# Side-chain changes in a minibinder for dephospho-CoA kinase

The target is dephospho-CoA kinase from Candidatus Jorgensenbacteria.

Target sequence: MSASKIVIGLVGEVSSGKGTSAAYLKERYGAGTVRFSNMLRDVLRRLYLPDIRKNLQILSASLRREFGEDIMAKVIAEDARRASSALVAADGVQRPDDIAYLMASGTFFLVALDVEARTRYERIKARGENLDDAIKTWEEFIAQGNEEPEQKIRELMAGANFHVNNNGSIAELHKQLDEIMRTLGVTPLAH

Starting binder: MERRNYSEKPLRLIYKQVAFYARLMGLKSEEELREAFRRNLRAAGYSEEEVRRLFERFKREER

Co-folded model of the target and the binder:
Amino acid sequence: MSASKIVIGLVGEVSSGKGTSAAYLKERYGAGTVRFSNMLRDVLRRLYLPDIRKNLQILSASLRREFGEDIMAKVIAEDARRASSALVAADGVQRPDDIAYLMASGTFFLVALDVEARTRYERIKARGENLDDAIKTWEEFIAQGNEEPEQKIRELMAGANFHVNNNGSIAELHKQLDEIMRTLGVTPLAH
Amino acid sequence: MERRNYSEKPLRLIYKQVAFYARLMGLKSEEELREAFRRNLRAAGYSEEEVRRLFERFKREER
Repeated sequence: MSASKIVIGLVGEVSSGKGTSAAYLKERYGAGTVRFSNMLRDVLRRLYLPDIRKNLQILSASLRREFGEDIMAKVIAEDARRASSALVAADGVQRPDDIAYLMASGTFFLVALDVEARTRYERIKARGENLDDAIKTWEEFIAQGNEEPEQKIRELMAGANFHVNNNGSIAELHKQLDEIMRTLGVTPLAH
Repeated sequence: MERRNYSEKPLRLIYKQVAFYARLMGLKSEEELREAFRRNLRAAGYSEEEVRRLFERFKREER
């Protein structure tokens, strides 16, 4: 007998803590994790091509052009369906189609990570994580946030079932995620 | 399969999520919303009668 599956979509602007949140749900609650980039990275590896943003974008665009705009959403949903865990965290929800297919994988809840632009900017600068020479000025960062992709993300966030404020400490993030899990009746792993 | 024993808050969130979808996807008929809600609750192990009662209640209260 298997428990019904809960799928948690994580949506948020750049550097809002989606990966950190997925990692916590995995470690504390045993969540299976699925990420939109995982399949692309697997293909790049098999092609012996560098795992860099440019190549991910080229591959993603090519697959969507040849196999349909919803191909990535179908892949993530199938990954979520195949996950053995009763809880799945889907990292990187960006489009309405992502939600449509993830709902078919199980009972779905959307979690938005709300983080102020200044905090996100400081986190990107402090981490050095994105080196498309993403030594962006504040003005460039704000301009990027006003572009179509980020506007779509904010639209999805407006409809989220849960909102998490991630402007503070990691402990504060974890506490809010714990409250969501409690609301959904999901218990943490035993140690 | 064993039903998840949701309290009312998660059930209402499922209804709201499905309604969010319908708006976002341009699907606005009540029948489409009802079917999406049904699929979600049936995936959680709820009976057809429970789904119907919950849908009608949440629809009424949404107003």

All structures and binding outcomes here are computed predictions, not laboratory measurements.

## The binder's N-terminal loop and helix 1

The first design makes R4→N and F20→Y. In the binder's loop, R4 hydrogen-bonds to the backbone of target S4 and lies against I6; in helix 1, F20 rests on target G159. The pair ranks worse and is dropped. No reliable bound structure emerges, so either the shorter reach of asparagine or the added hydroxyl could be responsible.

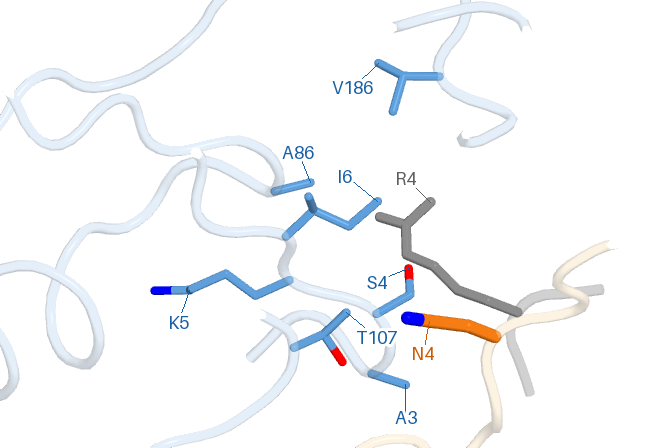
R4→N near target S4, I6 and A86, with the old side chain gray, the new one orange and target residues blue. Each close-up shows one of several predicted models, with close polar atoms joined by dashes; the text goes by what most predictions agree on, which may be fewer bonds.

E2→W replaces a loop residue that only grazes target M1. The ranking is essentially unchanged, and E2 stays. The tryptophan finds no lasting partner, and a large hydrophobic ring offers little without a surface to cover.

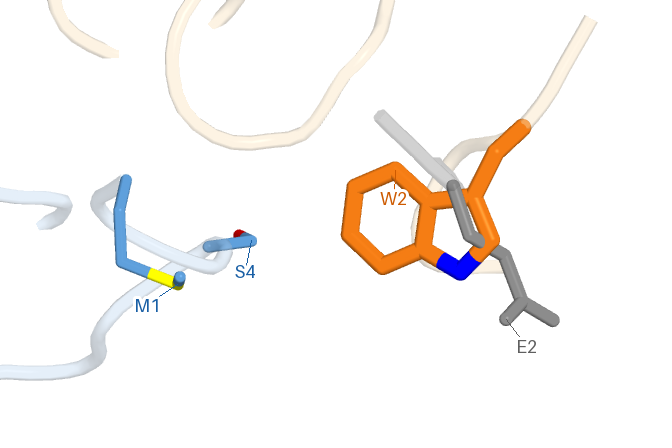
E2→W near target M1 and S4.

Next come Y6→F, at a loop residue touching target I6, and V18→S, at a helix 1 residue that brushes target M103. This is predicted to boost binding and becomes the working design. F6 contacts target I6, T107 and F109, S18 makes no consistent contact, and binder N40 gains a hydrogen bond to the target's F108 backbone. Losing the hydroxyl may let the ring settle into a largely nonpolar patch, though neither change is tested alone.

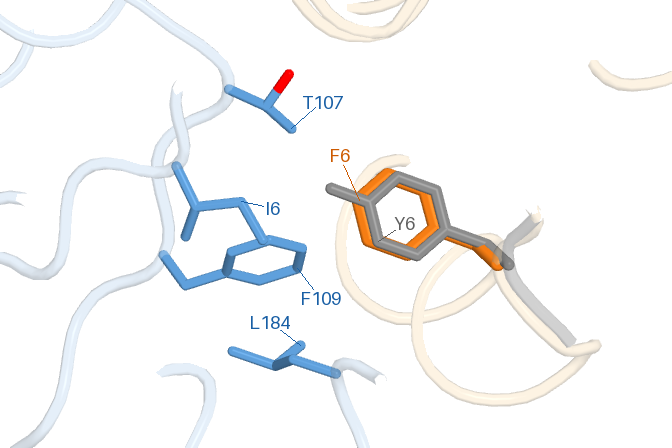
Y6→F among target I6, T107, F109 and L184.

M1→K and L13→K alter the binder's first residue, which touches target M1, and a helix 1 leucine lying against target F109, N161 and F162. The design ranks far worse and is set aside. It has no dependable pose, but a charge beside two target phenylalanines is a plausible cause.

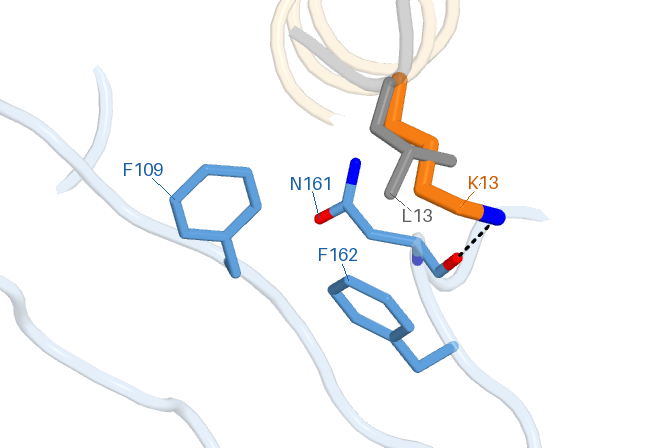
L13→K beside target F109, N161 and F162.

F6→Y restores the hydroxyl over target I6, T107 and F109, while P10→Q replaces a helix 1 proline nestled against target F109, T183 and L184. Together they are expected to hurt badly, and neither is kept. The binder cannot be placed with confidence, perhaps because both bring polar groups to the same hydrophobic surface.

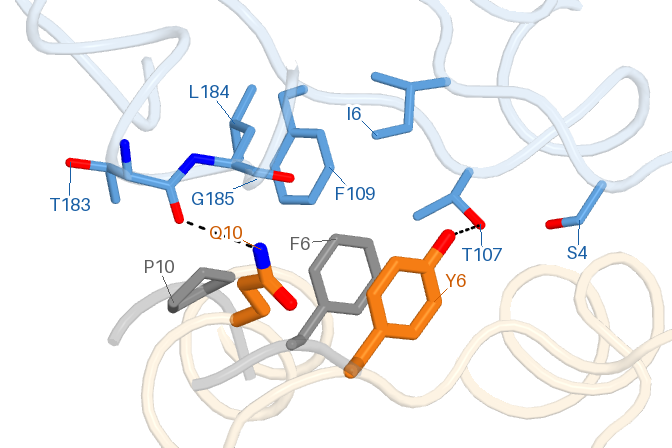
P10→Q and F6→Y near target I6, F109, T183 and L184.

L13→M revisits the leucine facing target F109, N161 and F162. It ranks about level, so leucine remains. Methionine preserves those contacts and the hydrogen bond from the binder's backbone to N161, although binder Q17 loses one to the target's F108 backbone. Either flexible hydrophobic side chain seems to fit.

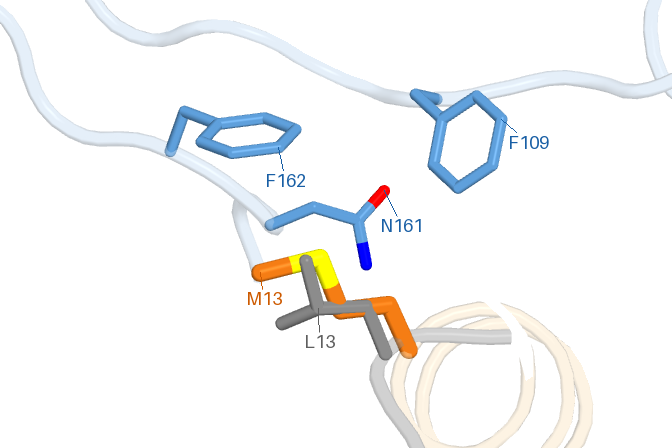
L13→M against target F109, N161 and F162.

## Helix 2 and the target strand at T107–F109

N40→Q lengthens a helix 2 residue that hydrogen-bonds through its own backbone to target T107 and through its side chain to the target's F108 backbone. The design is predicted to bind far better and becomes the working design. Q40 retains both bonds and also leans on target M103. The extra methylene probably adds nonpolar contact while letting the amide reach the strand comfortably.

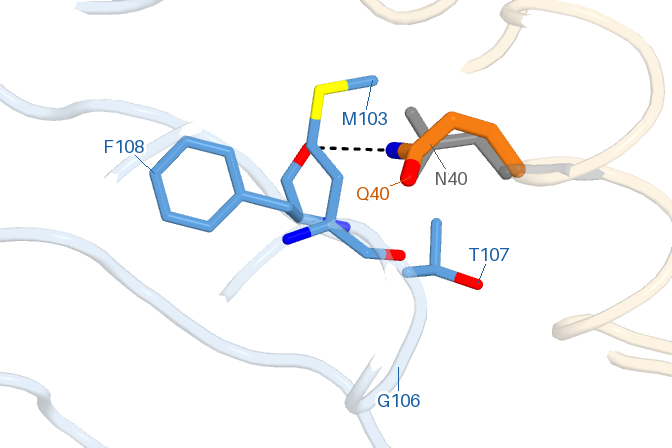
N40→Q beside target M103, G106, T107 and F108.

K9→E, L13→I and Q17→K all fall in helix 1. K9 touches target T183, L13 covers target F109, N161 and F162, and Q17 contacts target F108 and hydrogen-bonds to N161. The trio ranks far worse and is discarded. E9 still meets T183, but positions 13 and 17 both lose their hydrogen bonds to N161, with K17 bonding to the F108 backbone instead. Branched isoleucine or the altered charges may shift the helix.

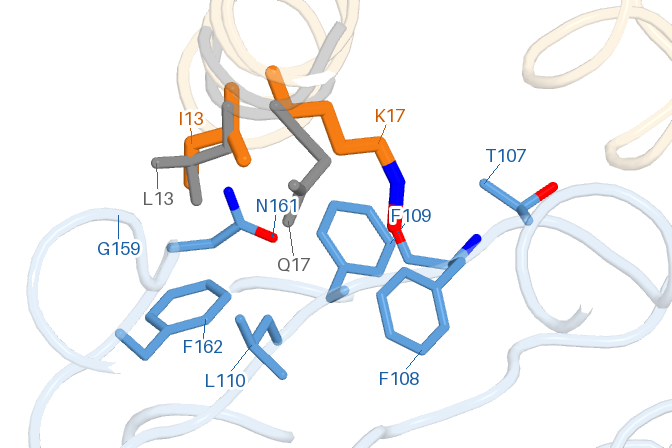
Q17→K and L13→I near target F108, F109, N161 and F162.

Another design combines F6→Y, Y21→M and Q40→S. F6 covers target I6, T107 and F109; Y21, in helix 1, meets target A100 and M103; Q40 bonds to the target strand. Binding is predicted to diminish sharply, and the working design stands. M21 touches more of the target's helix, but Y6 loses F109 and S40 makes no hydrogen bonds to the target. Serine is probably too short to replace glutamine here.

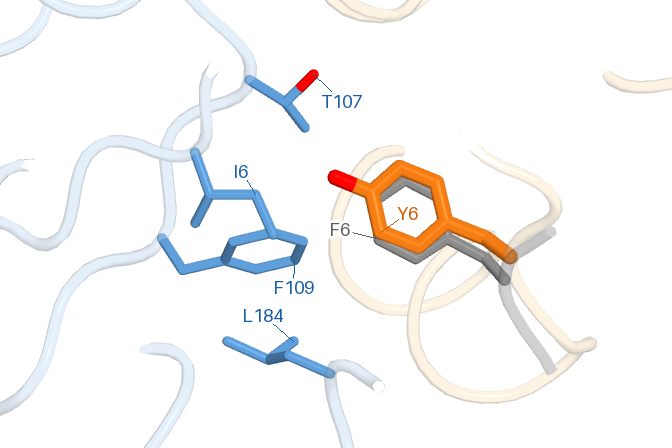
F6→Y near target I6, T107, F109 and L184.

L24→K replaces a helix 1 leucine resting on target P96 and L156, and A44→Q enlarges a helix 2 alanine that skims target S4 and T107. The design ranks worse and is not kept. Q44 hydrogen-bonds to target T107 and the K5 backbone, but K24 has no stable contact, and binder R4 and I14 lose contacts with target S4 and T107, respectively. The new bonds apparently cannot repay those losses.

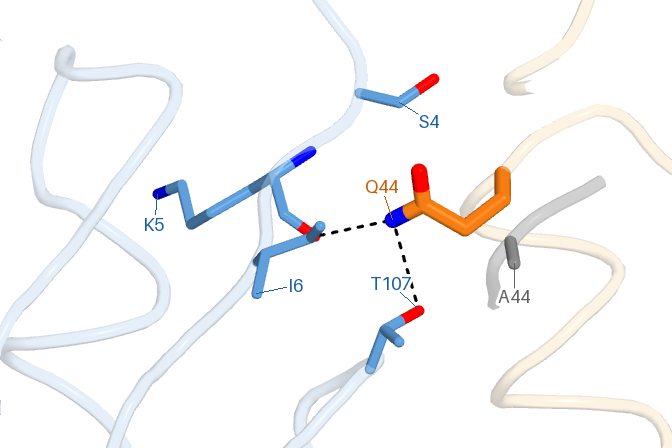
A44→Q near target S4, K5, I6 and T107.

## The surface around target I6, F109 and L184

P10→N changes only the proline against target F109, T183 and L184. It is predicted to bind far worse, so proline stays. Asparagine hydrogen-bonds to the T183 backbone but gives up F109, and binder L13 loses packing against target N161. The compact, nonpolar ring seems worth more here than a hydrogen bond.

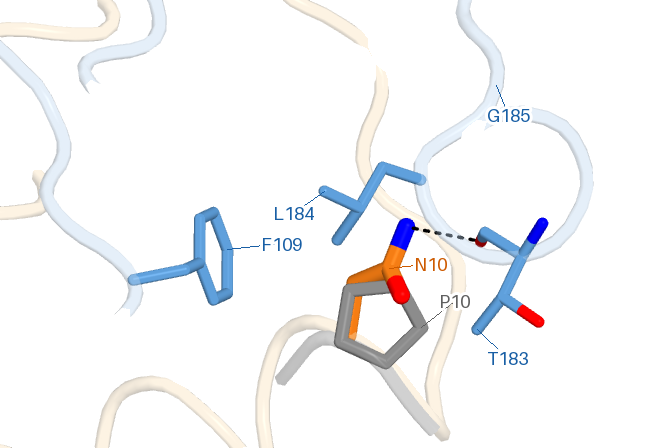
P10→N beside target F109, T183 and L184.

F6→W, K9→N and F20→S alter residues that touch, in turn, the target's I6/T107/F109 patch, T183, and L156 with G159. This design ranks far worse and is abandoned. W6 holds the patch and bonds to the target's L184 backbone, but N9 and S20 scarcely reach the target, and binder P10 loses target F109. The smaller side chains, crowding by tryptophan, or both could explain the drop.

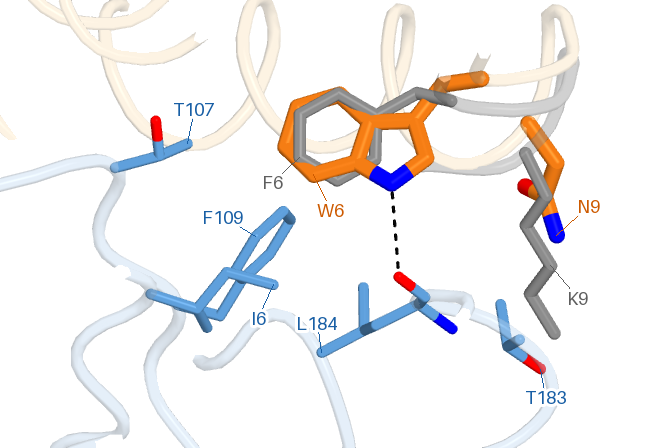
F6→W and K9→N near target I6, F109, T183 and L184.

F6→L swaps the ring on target I6, T107 and F109 for an aliphatic side chain. It is expected to hurt greatly, and F6 is retained. Leucine loses the patch and only brushes target L184. Hydrophobicity alone appears insufficient; the ring's reach and flat shape probably matter.

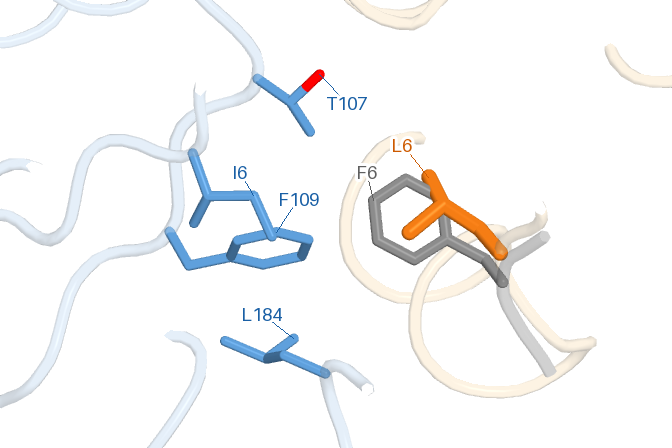
F6→L near target I6, T107, F109 and L184.

E2→R, F6→Y and Q40→P change a residue grazing target M1 and S2, that same ring, and the glutamine bonded to the target strand. The combination ranks far worse and is dropped. R2 finds no partner, Y6 trades target I6 and F109 for a hydrogen bond to T107, and P40 merely touches T107. Proline lacks both a side-chain amide and a backbone NH, which likely accounts for the lost bonds.

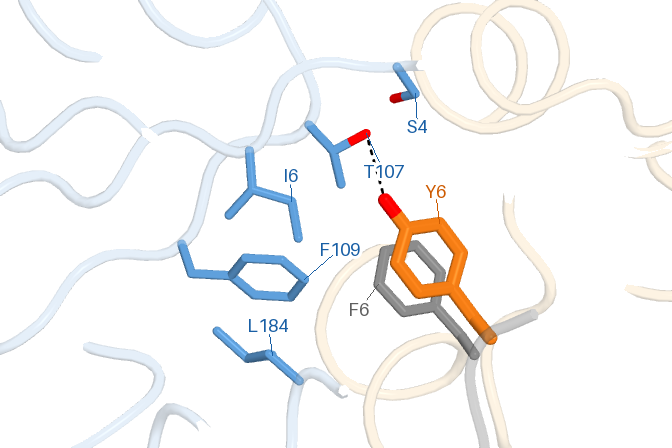
F6→Y near target I6, T107 and F109.

## Both helices and the rim of the interface

L13→M returns, at the site facing target F109, N161 and F162, alongside Q17→G and R34→E. Q17 contacts target F108 and bonds to N161, while R34, in helix 2, has no regular partner. The design ranks better, and all three changes enter the working design. M13 keeps leucine's contacts, G17 hardly touches the target, and E34 stays clear. Binder Y21 leaves target A100 for I99, L110 and a hydrogen bond to the G159 backbone. Glycine may make room for that shift, but its contribution is not isolated.

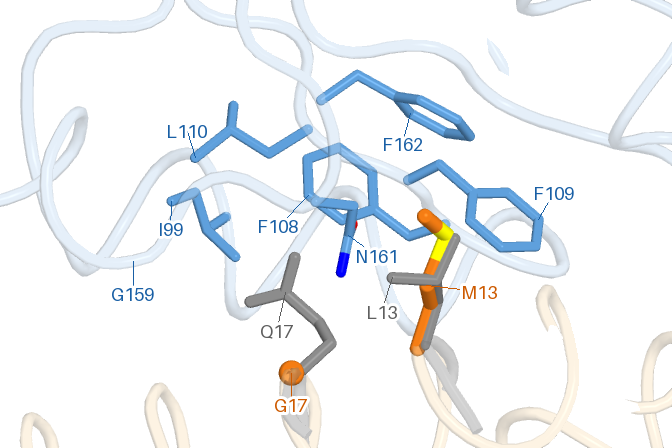
L13→M and Q17→G near target F108, F109, N161 and F162.

M1→K and R39→K change the residue touching target M1 and a helix 2 arginine with no steady contact. Predicted binding holds about even, and neither is adopted. K1 grazes target S4, K39 remains free, and contacts around S4 reshuffle. This tolerance suggests that L13→K was the main problem in the earlier lysine pair.

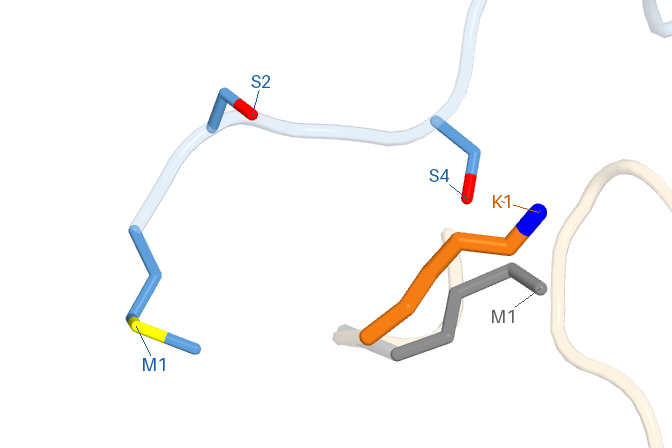
M1→K near target M1, S2 and S4.

M1→Q, R4→Q and F6→H rework the loop, where M1 touches target M1, R4 engages target S4 and I6, and F6 covers target I6, T107 and F109. The design is predicted to bind far worse and is discarded. None of the new residues holds a contact, and binder Q40 loses bonds to the target's M103 and G106 backbones. Releasing the loop may unsettle the wider interface.

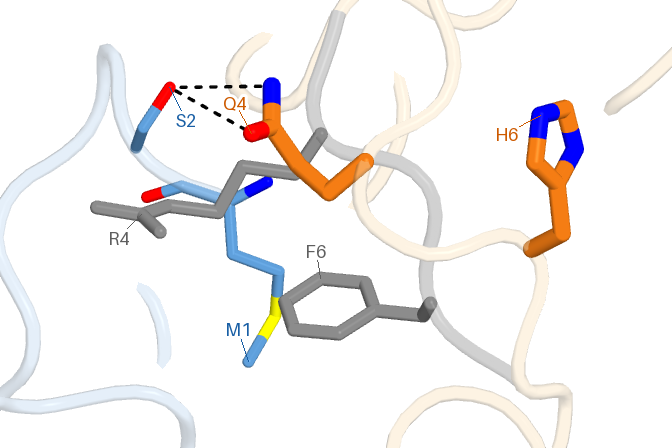
R4→Q and F6→H near target M1 and S2, with the old binder laid onto the new pose.

A36→L enlarges a helix 2 alanine that makes no consistent target contact. It is expected to help and is kept. L36 reaches target M103, plausibly covering more of that nonpolar side chain. Other contacts shift too: binder Y21 regains target A100 while giving up L110 and the G159 bond, L24 meets target E155, and M25 leaves target P96.

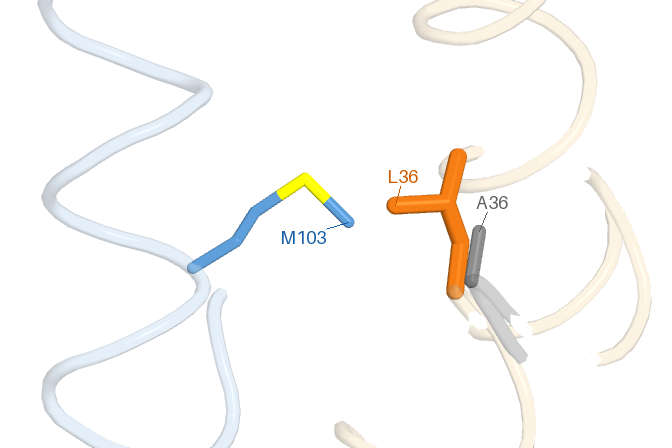
A36→L beside target M103.

## What this target wants from a binder

The best design carries Y6→F, L13→M, Q17→G, V18→S, R34→E, A36→L and N40→Q. It ranks far better than the start, with a confidently predicted interface.

Final binder: MERRNFSEKPLRMIYKGSAFYARLMGLKSEEELEELFRRQLRAAGYSEEEVRRLFERFKREER

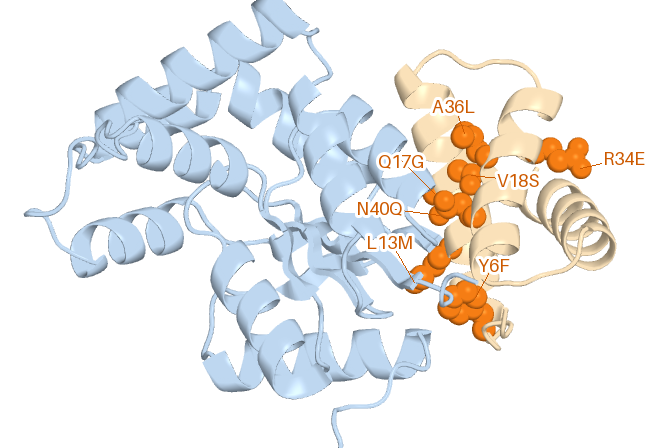
The whole final complex, with the target pale blue, the binder pale orange and side chains that differ from the start as orange spheres.

The predictions favor nonpolar cover around target F109: phenylalanine at binder position 6, proline at 10 and leucine or methionine at 13, with I14 alongside. They also favor glutamine at 40, bonding to the target backbone at M103, G106 and F108, and leucine at 36, against M103. Binder R4 holds the target's S4/I6 edge, while F20, Y21 and L24 cover target G159 and the P96–M103 helix; these look worth keeping, though they were only changed in combinations.

The predictions disfavor leucine at 6 and asparagine at 10 and, less certainly, polar rings at 6, lysine at 13 or 24, and serine or proline at 40. Changes tried at binder positions 1, 2 and 39 offer no predicted gain. Above all, a new hydrogen bond does not appear to be worth lost hydrophobic packing on this surface.